# Substitutions in a minibinder against an archaeal DUF3303 protein

The target is a DUF3303 domain-containing protein from Archaea: MSESYKFFYSFNVLVENEKRFVEYMNNYGNPIMSKYCKNWRLFKQNNILAGDSIPEYIGYFDIENVEIFLNSKPPAEMQETIEQAALVSSDVKEWLGKEIASNI

The starting design is a 90-residue minibinder: SEKEEVIARARAALAFYIYFFAEDEEEAEEGLELLEKLSAKGLLEAIQKIRDNQKDLAEEMGFDEELMAESLDENIEALEEVVEEEEEEQ

Modelled complex:
């Protein structure tokens, strides 16, 4: 059984573009992510309950094999979708996380 | 194939602009239907039109002007090769 990893990313979106960005991700981005990624989620983060500032958006999806993921290119339409989202984003961060505990 | 990848990438780019420049969701949906039917030459023409107006469009929407130009130029260069190949095959 491979270990459970996720790819995470976070970013901010210019407020003027936020409505269009959400529409784009729901109507076009979602079908693309559904083709290539499992359990993709994208959150607009809301209230900070403790600590310092957090990014406005965080997304993630499952990684079946970390080595393959790190050594492969994403499919071209997915890569372009990500690159186009960058036109309206700032402070993009990306990281991997290993699931070490779960109640499911 | 490399040709299919270029076309898929260009469609993804145009879908973004369709959503951001449409007046409402109905117009965006109509644009996406047309997008699915465009040939490589049609895609090139559409992206070229956006590139020709790139500075004004970037300013209007608050897009990063340099990033937008770079992205459009990459797609145009790739599409030009595909269109040239298709015209030679005829």

The site is mostly helical. The target offers aromatic and aliphatic side chains (Phe21, Tyr24, Tyr28, Leu87, Val88) alongside acidic ones (Glu16, Glu23, Glu77, Glu80, Glu83). Helix 1 of the binder makes most of the starting contacts.

Every structure and binding effect described here is predicted by computation, not measured. Each variant is built on the current lead, the best design so far, and compared with it. Residues belong to the binder unless identified as the target's.

## Ala8 to Tyr, Ala15 to Met, Phe16 to Gln

What happens when helix 1 gains two bulky side chains and a polar one?

Result: A large predicted loss, with no reliable pose. In the lead, Ala8 grazes target Glu77, Ala15 meets target Tyr28, and Phe16 rests against target Tyr24, Gln84 and Leu87. Crowding or loss of the ring could be responsible.

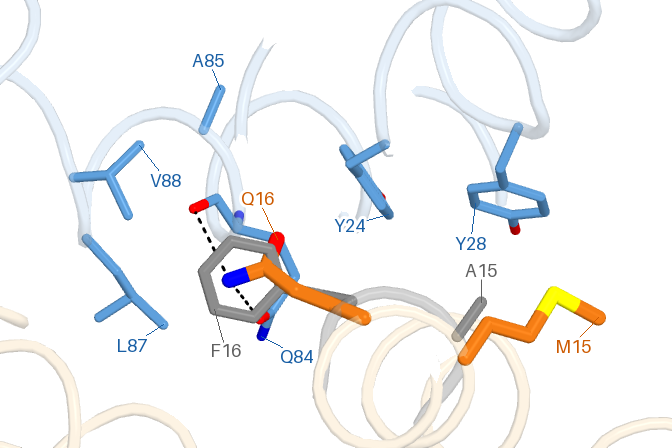
Phe16 to Gln and Ala15 to Met near target Tyr24, Tyr28 and Leu87, with old side chains gray, new ones orange and target residues blue. Only one of the repeated predictions is pictured each time, with dashes for its possible hydrogen bonds; only those that persist from model to model count as bonds in the text.

## Phe20 to Met, Met61 to Gly, Phe63 to Met

How do methionines compare with two rings, alongside a glycine in helix 3?

Result: Predicted binding is about unchanged, and the lead stays. Phe20, in helix 1, contacts target Asn17, Arg20, Phe21, Tyr24 and Val88, while Met20 keeps the first two. Loop residue 63 loosens against target Leu87 and Val88, but Gly61 retains the backbone hydrogen bond to target Asn17. The thinner packing does not explain the even outcome.

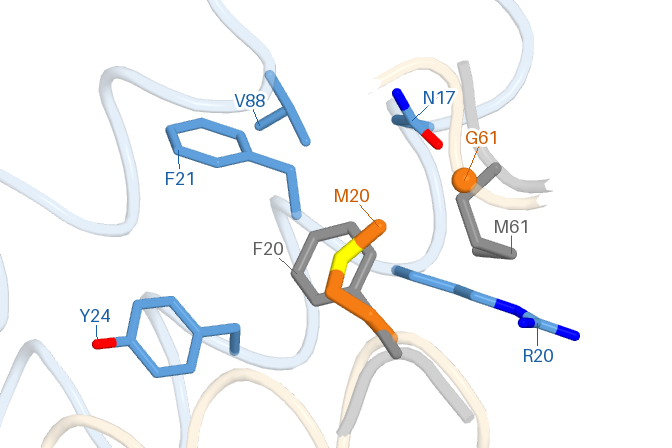
Phe20 to Met and Met61 to Gly near target Asn17, Arg20 and Tyr24.

## Arg11 to Ala, Phe16 to Ala, Tyr19 to Arg

What comes of trimming two helix 1 side chains and charging a third?

Result: The variant is a poorer predicted binder, and its placement is uncertain. Arg11 only brushes target Tyr28, whereas Tyr19 lies against target Glu23, Tyr24, Asn27 and Tyr28. Removing its ring along with that of Phe16 probably sacrifices useful packing.

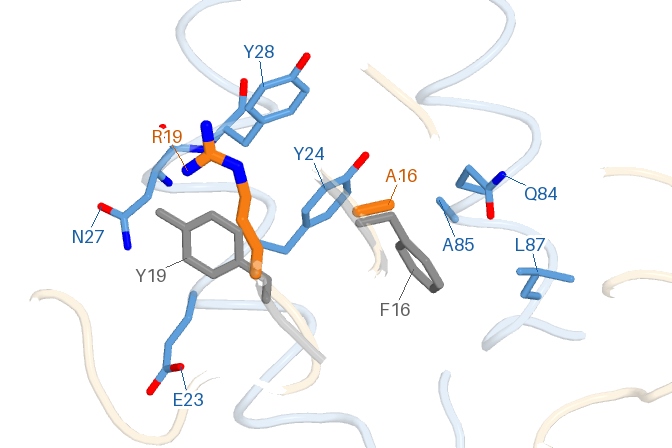
Tyr19 to Arg and Phe16 to Ala, overlaid on the lead's pose near target Tyr24, Tyr28 and Gln84.

## Phe20 to Arg, Asp64 to Asn

What if helix 1 gains a charge and a loop loses one?

Result: This is a predicted loss, without a dependable pose. Asp64 makes little contact with target Leu87, so suspicion falls on Arg20, whose charge may fit badly in a partly nonpolar site beside the target's own Arg20.

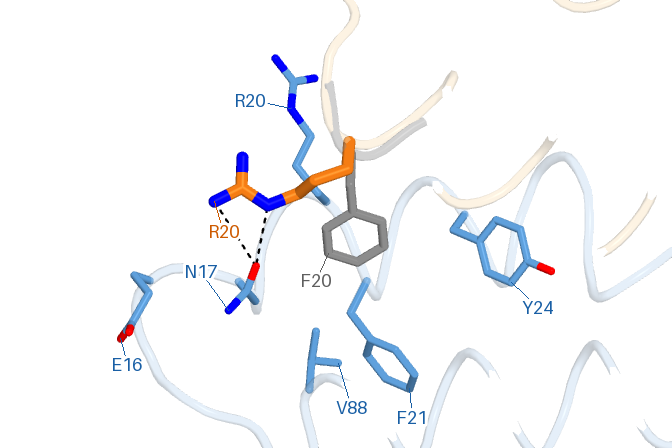
Phe20 to Arg near target Arg20, Phe21 and Tyr24.

## Gly42 to Glu, Asp56 to Glu, Glu74 to Lys

How do two glutamates in helix 3 and a charge reversal in helix 4 play out?

Result: A predicted gain makes this variant the current lead. Glu74 sits near the like charge of target Glu83, while Lys74 forms salt bridges with target Glu80 and Glu83. Turning repulsion into attraction is the likeliest cause. Positions 42 and 56 make no steady target contact, although they could affect the helix itself.

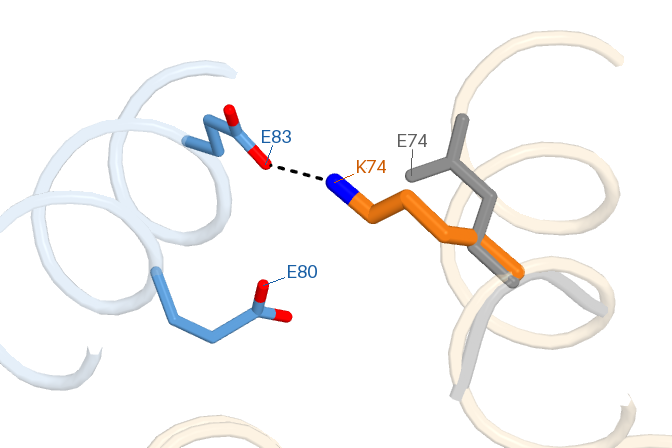
Glu74 to Lys beside target Glu80 and Glu83.

## Glu5 to Tyr, Phe20 to Gln, Glu25 to Ala

What follows from replacing two acids and making position 20 polar?

Result: The predicted loss is large, and no trustworthy pose emerges. In the lead, Glu5 of helix 1 touches target Ala76, and Glu25 of helix 2 hydrogen bonds to target Asn27. Either could matter, as could placing an amide where the Phe20 ring meets target Phe21 and Val88.

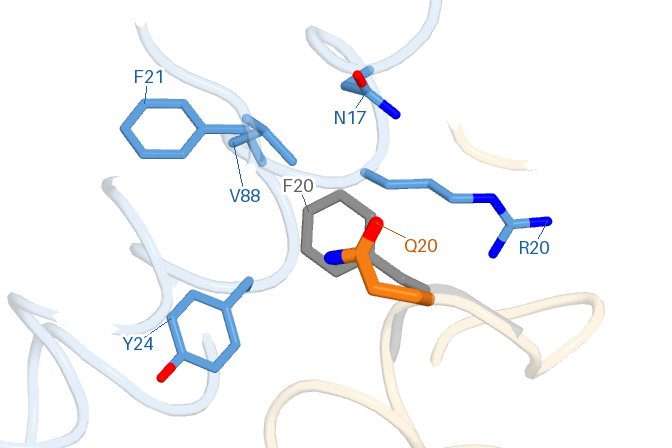
Phe20 to Gln near target Phe21, Tyr24 and Val88.

## Tyr19 to His, Lys74 to Glu

What is the effect of a smaller ring at 19 and the original acid at 74?

Result: The pair makes a poorer predicted binder. His19 still reaches target Tyr24 and Asn27 but no longer packs against target Glu23. Glu74 exchanges the salt bridges for a like-charge approach to target Glu83, consistent with a preference for positive charge here. Glu25 and Ser71 also lose hydrogen bonds to the target.

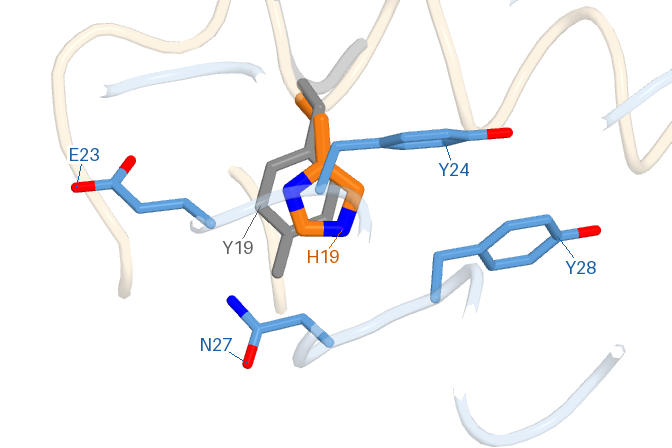
Tyr19 to His near target Glu23, Tyr24 and Asn27.

## Gly62 to Asn, Asn75 to Leu

How does the design respond to an amide in the loop and a leucine in helix 4?

Result: It is a better predicted binder and becomes the current lead. Gly62 scarcely reaches target Leu14 and Glu16, whereas Asn62 packs against both and hydrogen bonds to the glutamate. Leu75 trades a hydrogen bond with target Glu80 for packing. Either substitution could supply the gain.

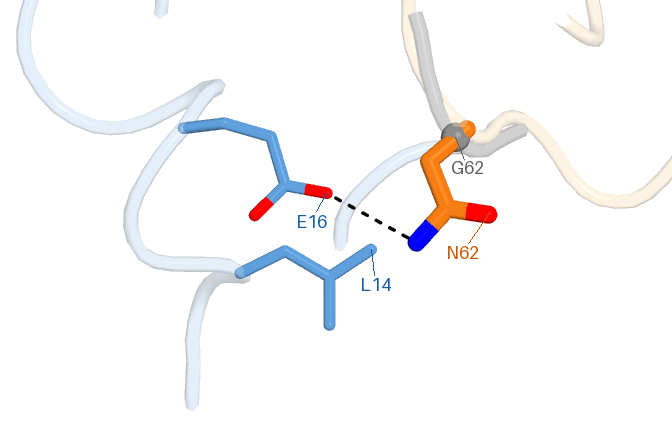
Gly62 to Asn beside target Leu14 and Glu16.

## Phe20 to Gln, Leu67 to Lys

What if helices 1 and 4 each give up a hydrophobic side chain?

Result: A predicted loss follows. Gln20 makes a backbone hydrogen bond to target Arg20 but lacks the ring's broad packing, and Lys67 only skims target Leu87, where Leu67 sits snugly. A new backbone bond between Asp64 and target Leu87 apparently cannot compensate.

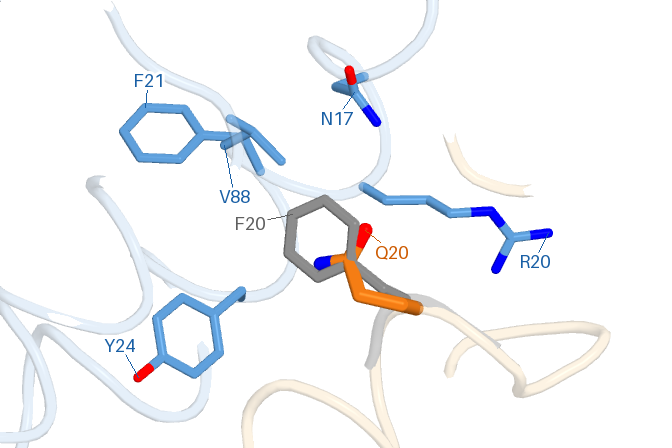
Phe20 to Gln near target Arg20, Phe21 and Tyr24.

## Asn62 to Gly, Lys74 to Glu, Leu75 to Asn

What happens when these positions return to their starting residues?

Result: The reversal brings a predicted loss. Gly62 gives up the hydrogen bond to target Glu16, while Asn75 regains its own to target Glu80. Lys74 only grazes target Glu83 in this lead's model, so any cost at 74 may reflect renewed repulsion more than a broken salt bridge.

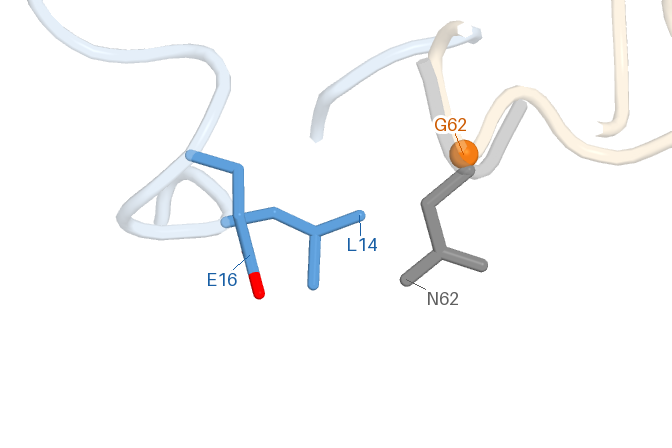
Asn62 to Gly beside target Leu14 and Glu16.

## Glu25 to Leu, Asp64 to Asn, Ala69 to Glu

What comes of removing acids from helix 2 and the loop while adding one to helix 4?

Result: This variant shows a predicted gain and takes over as the current lead. Glu25 hydrogen bonds to target Asn27 but lies close to the negative target Glu23. Leu25 packs against that glutamate instead, plausibly relieving repulsion. Asn64 forms a backbone-to-backbone hydrogen bond with target Leu87, which may also help. Position 69 has no steady target contact.

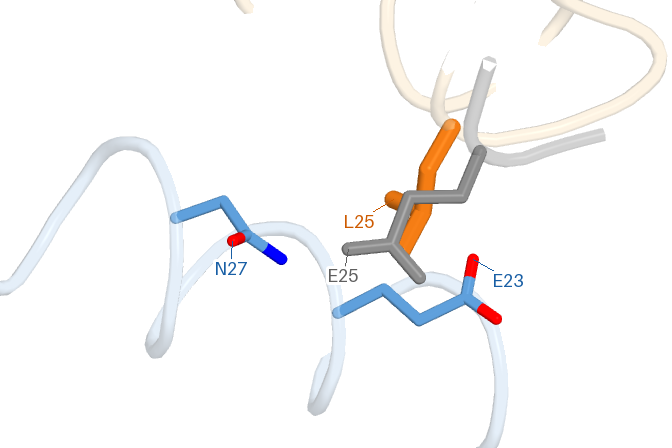
Glu25 to Leu beside target Glu23 and Asn27.

## Phe20 to Gln, Met61 to Gly, Phe63 to Met

How do Gly61 and Met63 fare when paired with glutamine at 20?

Result: The combination is a far poorer predicted binder. Gln20 hardly engages the ring's former partners, and Met63 keeps target Leu87 but loses target Val88. The earlier version with Met20 holds level, which suggests that position 20 needs nonpolar character, though the two variants come from different leads.

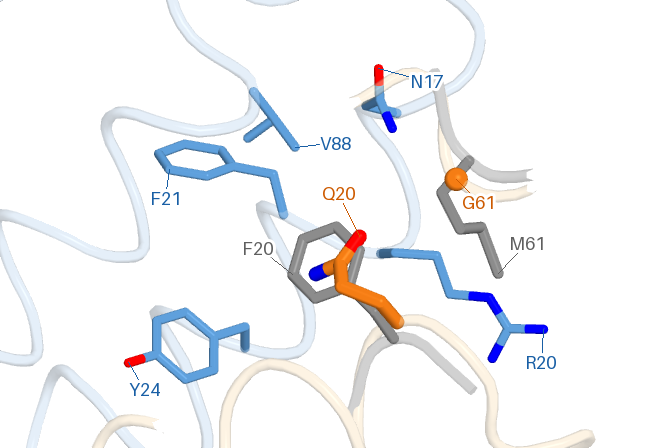
Phe20 to Gln and Met61 to Gly near target Asn17, Phe21 and Val88.

## Arg11 to Lys, Tyr17 to Leu, Leu67 to Lys

What do two smaller helix 1 residues and a lysine in helix 4 do?

Result: They produce a predicted loss that the contacts do not readily explain. Lys11 brushes target Tyr28 as Arg11 does, and Lys67 preserves packing against target Ala86. Leu17 gives up only glancing contact with target Gln84 and Leu87.

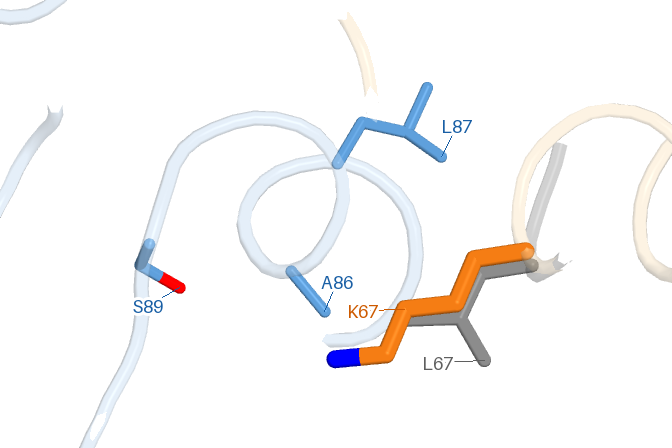
Leu67 to Lys near target Ala86, Leu87 and Ser89.

## Phe20 to Gln, Gln54 to Tyr, Lys55 to Pro

What if Gln20 comes with tyrosine and proline in helix 3?

Result: A large predicted loss. Gln20 makes only faint contact with target Asn17, Arg20 and Phe21. Positions 54 and 55 have no steady target contact before or after, but proline could disturb their helix and compound the lost packing.

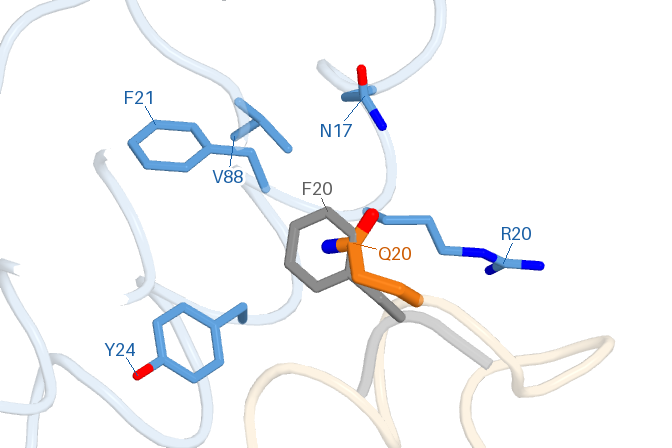
Phe20 to Gln near target Asn17, Arg20 and Phe21.

## Phe20 to Gln and Leu67 to Lys, revisited

How does this pair behave on a lead carrying Leu25, Asn64 and Glu69?

Result: Here the predicted loss is large. Lys67 maintains the leucine's packing against target Ala86, while Gln20 merely skims target Asn17, Arg20 and Phe21. That points toward the missing ring, although the pair does not isolate it.

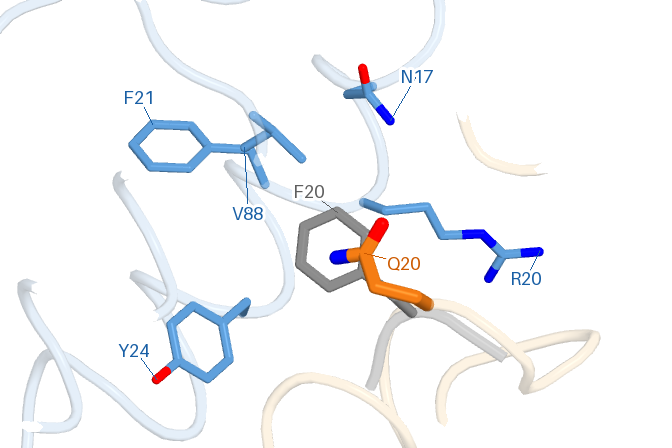
Phe20 to Gln near target Asn17, Tyr24 and Val88.

## Ala12 to Phe, Tyr19 to Ile, Phe20 to Arg

What happens when helix 1 gains a ring at 12 and loses those at 19 and 20?

Result: The variant is a much poorer predicted binder and cannot be placed with confidence. Ala12 fits against target Glu77 and Glu80, where phenylalanine may be too bulky. Losing both rings beside target Tyr24 could also account for the outcome.

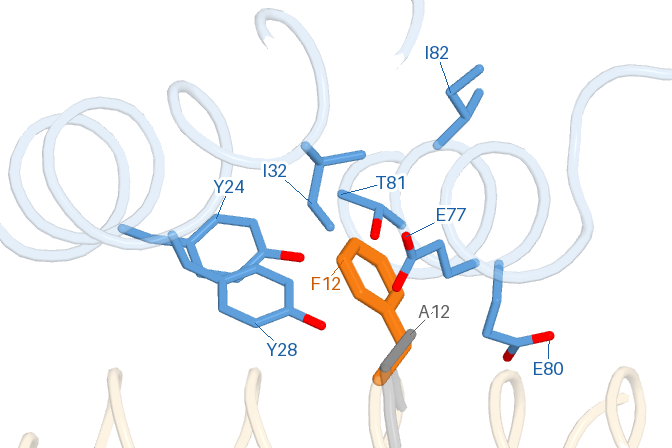
Ala12 to Phe, overlaid on the lead's pose near target Tyr28, Glu77 and Glu80.

## Ala12 to Pro, Glu36 to Gly, Leu67 to Ser

How do proline, glycine and serine fare in helices 1, 2 and 4?

Result: Together they cause a large predicted loss. Pro12 adds contacts with target Tyr28, Ile32 and Thr81, but Ser67 loses target Ala86, Phe20 loses target Tyr24, and the backbone bond from Asn64 to target Leu87 disappears. Position 36 has no steady target contact. Proline and glycine tend to destabilize helices, which may outweigh the added packing.

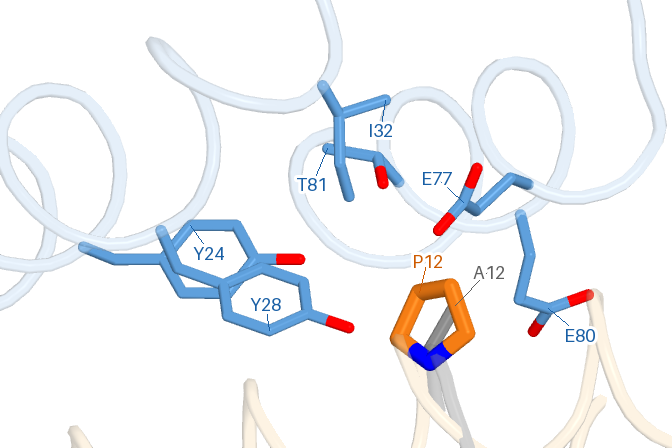
Ala12 to Pro near target Tyr28, Ile32, Glu77 and Glu80.

## The final design

The best design is the lead established by Glu25 to Leu, Asp64 to Asn and Ala69 to Glu. It also carries Glu42, Glu56, Asn62, Lys74 and Leu75. It is a far better predicted binder than the start, with a confidently modelled interface.

Final sequence: SEKEEVIARARAALAFYIYFFAEDLEEAEEGLELLEKLSAKELLEAIQKIRDNQKELAEEMNFNEELMEESLDKLIEALEEVVEEEEEEQ

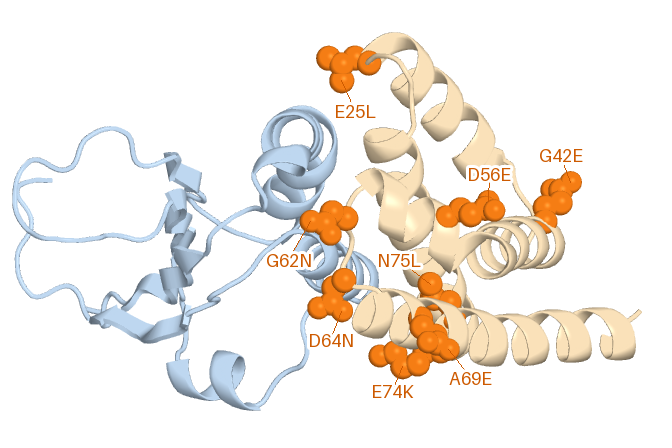
The final complex, with the target pale blue, the binder pale orange and side chains that differ from the start as orange spheres.

## What this target wants from a binder

The predictions favor an aromatic face on helix 1, with Phe16, Tyr19 and Phe20 gathered around target Tyr24 and reaching target Phe21, Tyr28, Leu87 and Val88. Small alanines at 12, 13 and 15 complete that face. Methionine at 20 is tolerated in one combination, but every variant with glutamine or arginine there is a poorer predicted binder.

Around this core, the favored designs accommodate the target's acids: positive Lys74 near target Glu83, nonpolar Leu25 and Leu75 against target Glu23 and Glu80, and the Asn62 amide hydrogen bonding to target Glu16. Phe63 and the Asn64 backbone hold the loop against target Leu87.

Because the substitutions come in groups, individual contributions remain inferences. Taken together, the predictions argue against stripping the aromatic face, placing acids opposite the target's glutamates, and putting proline in the helices.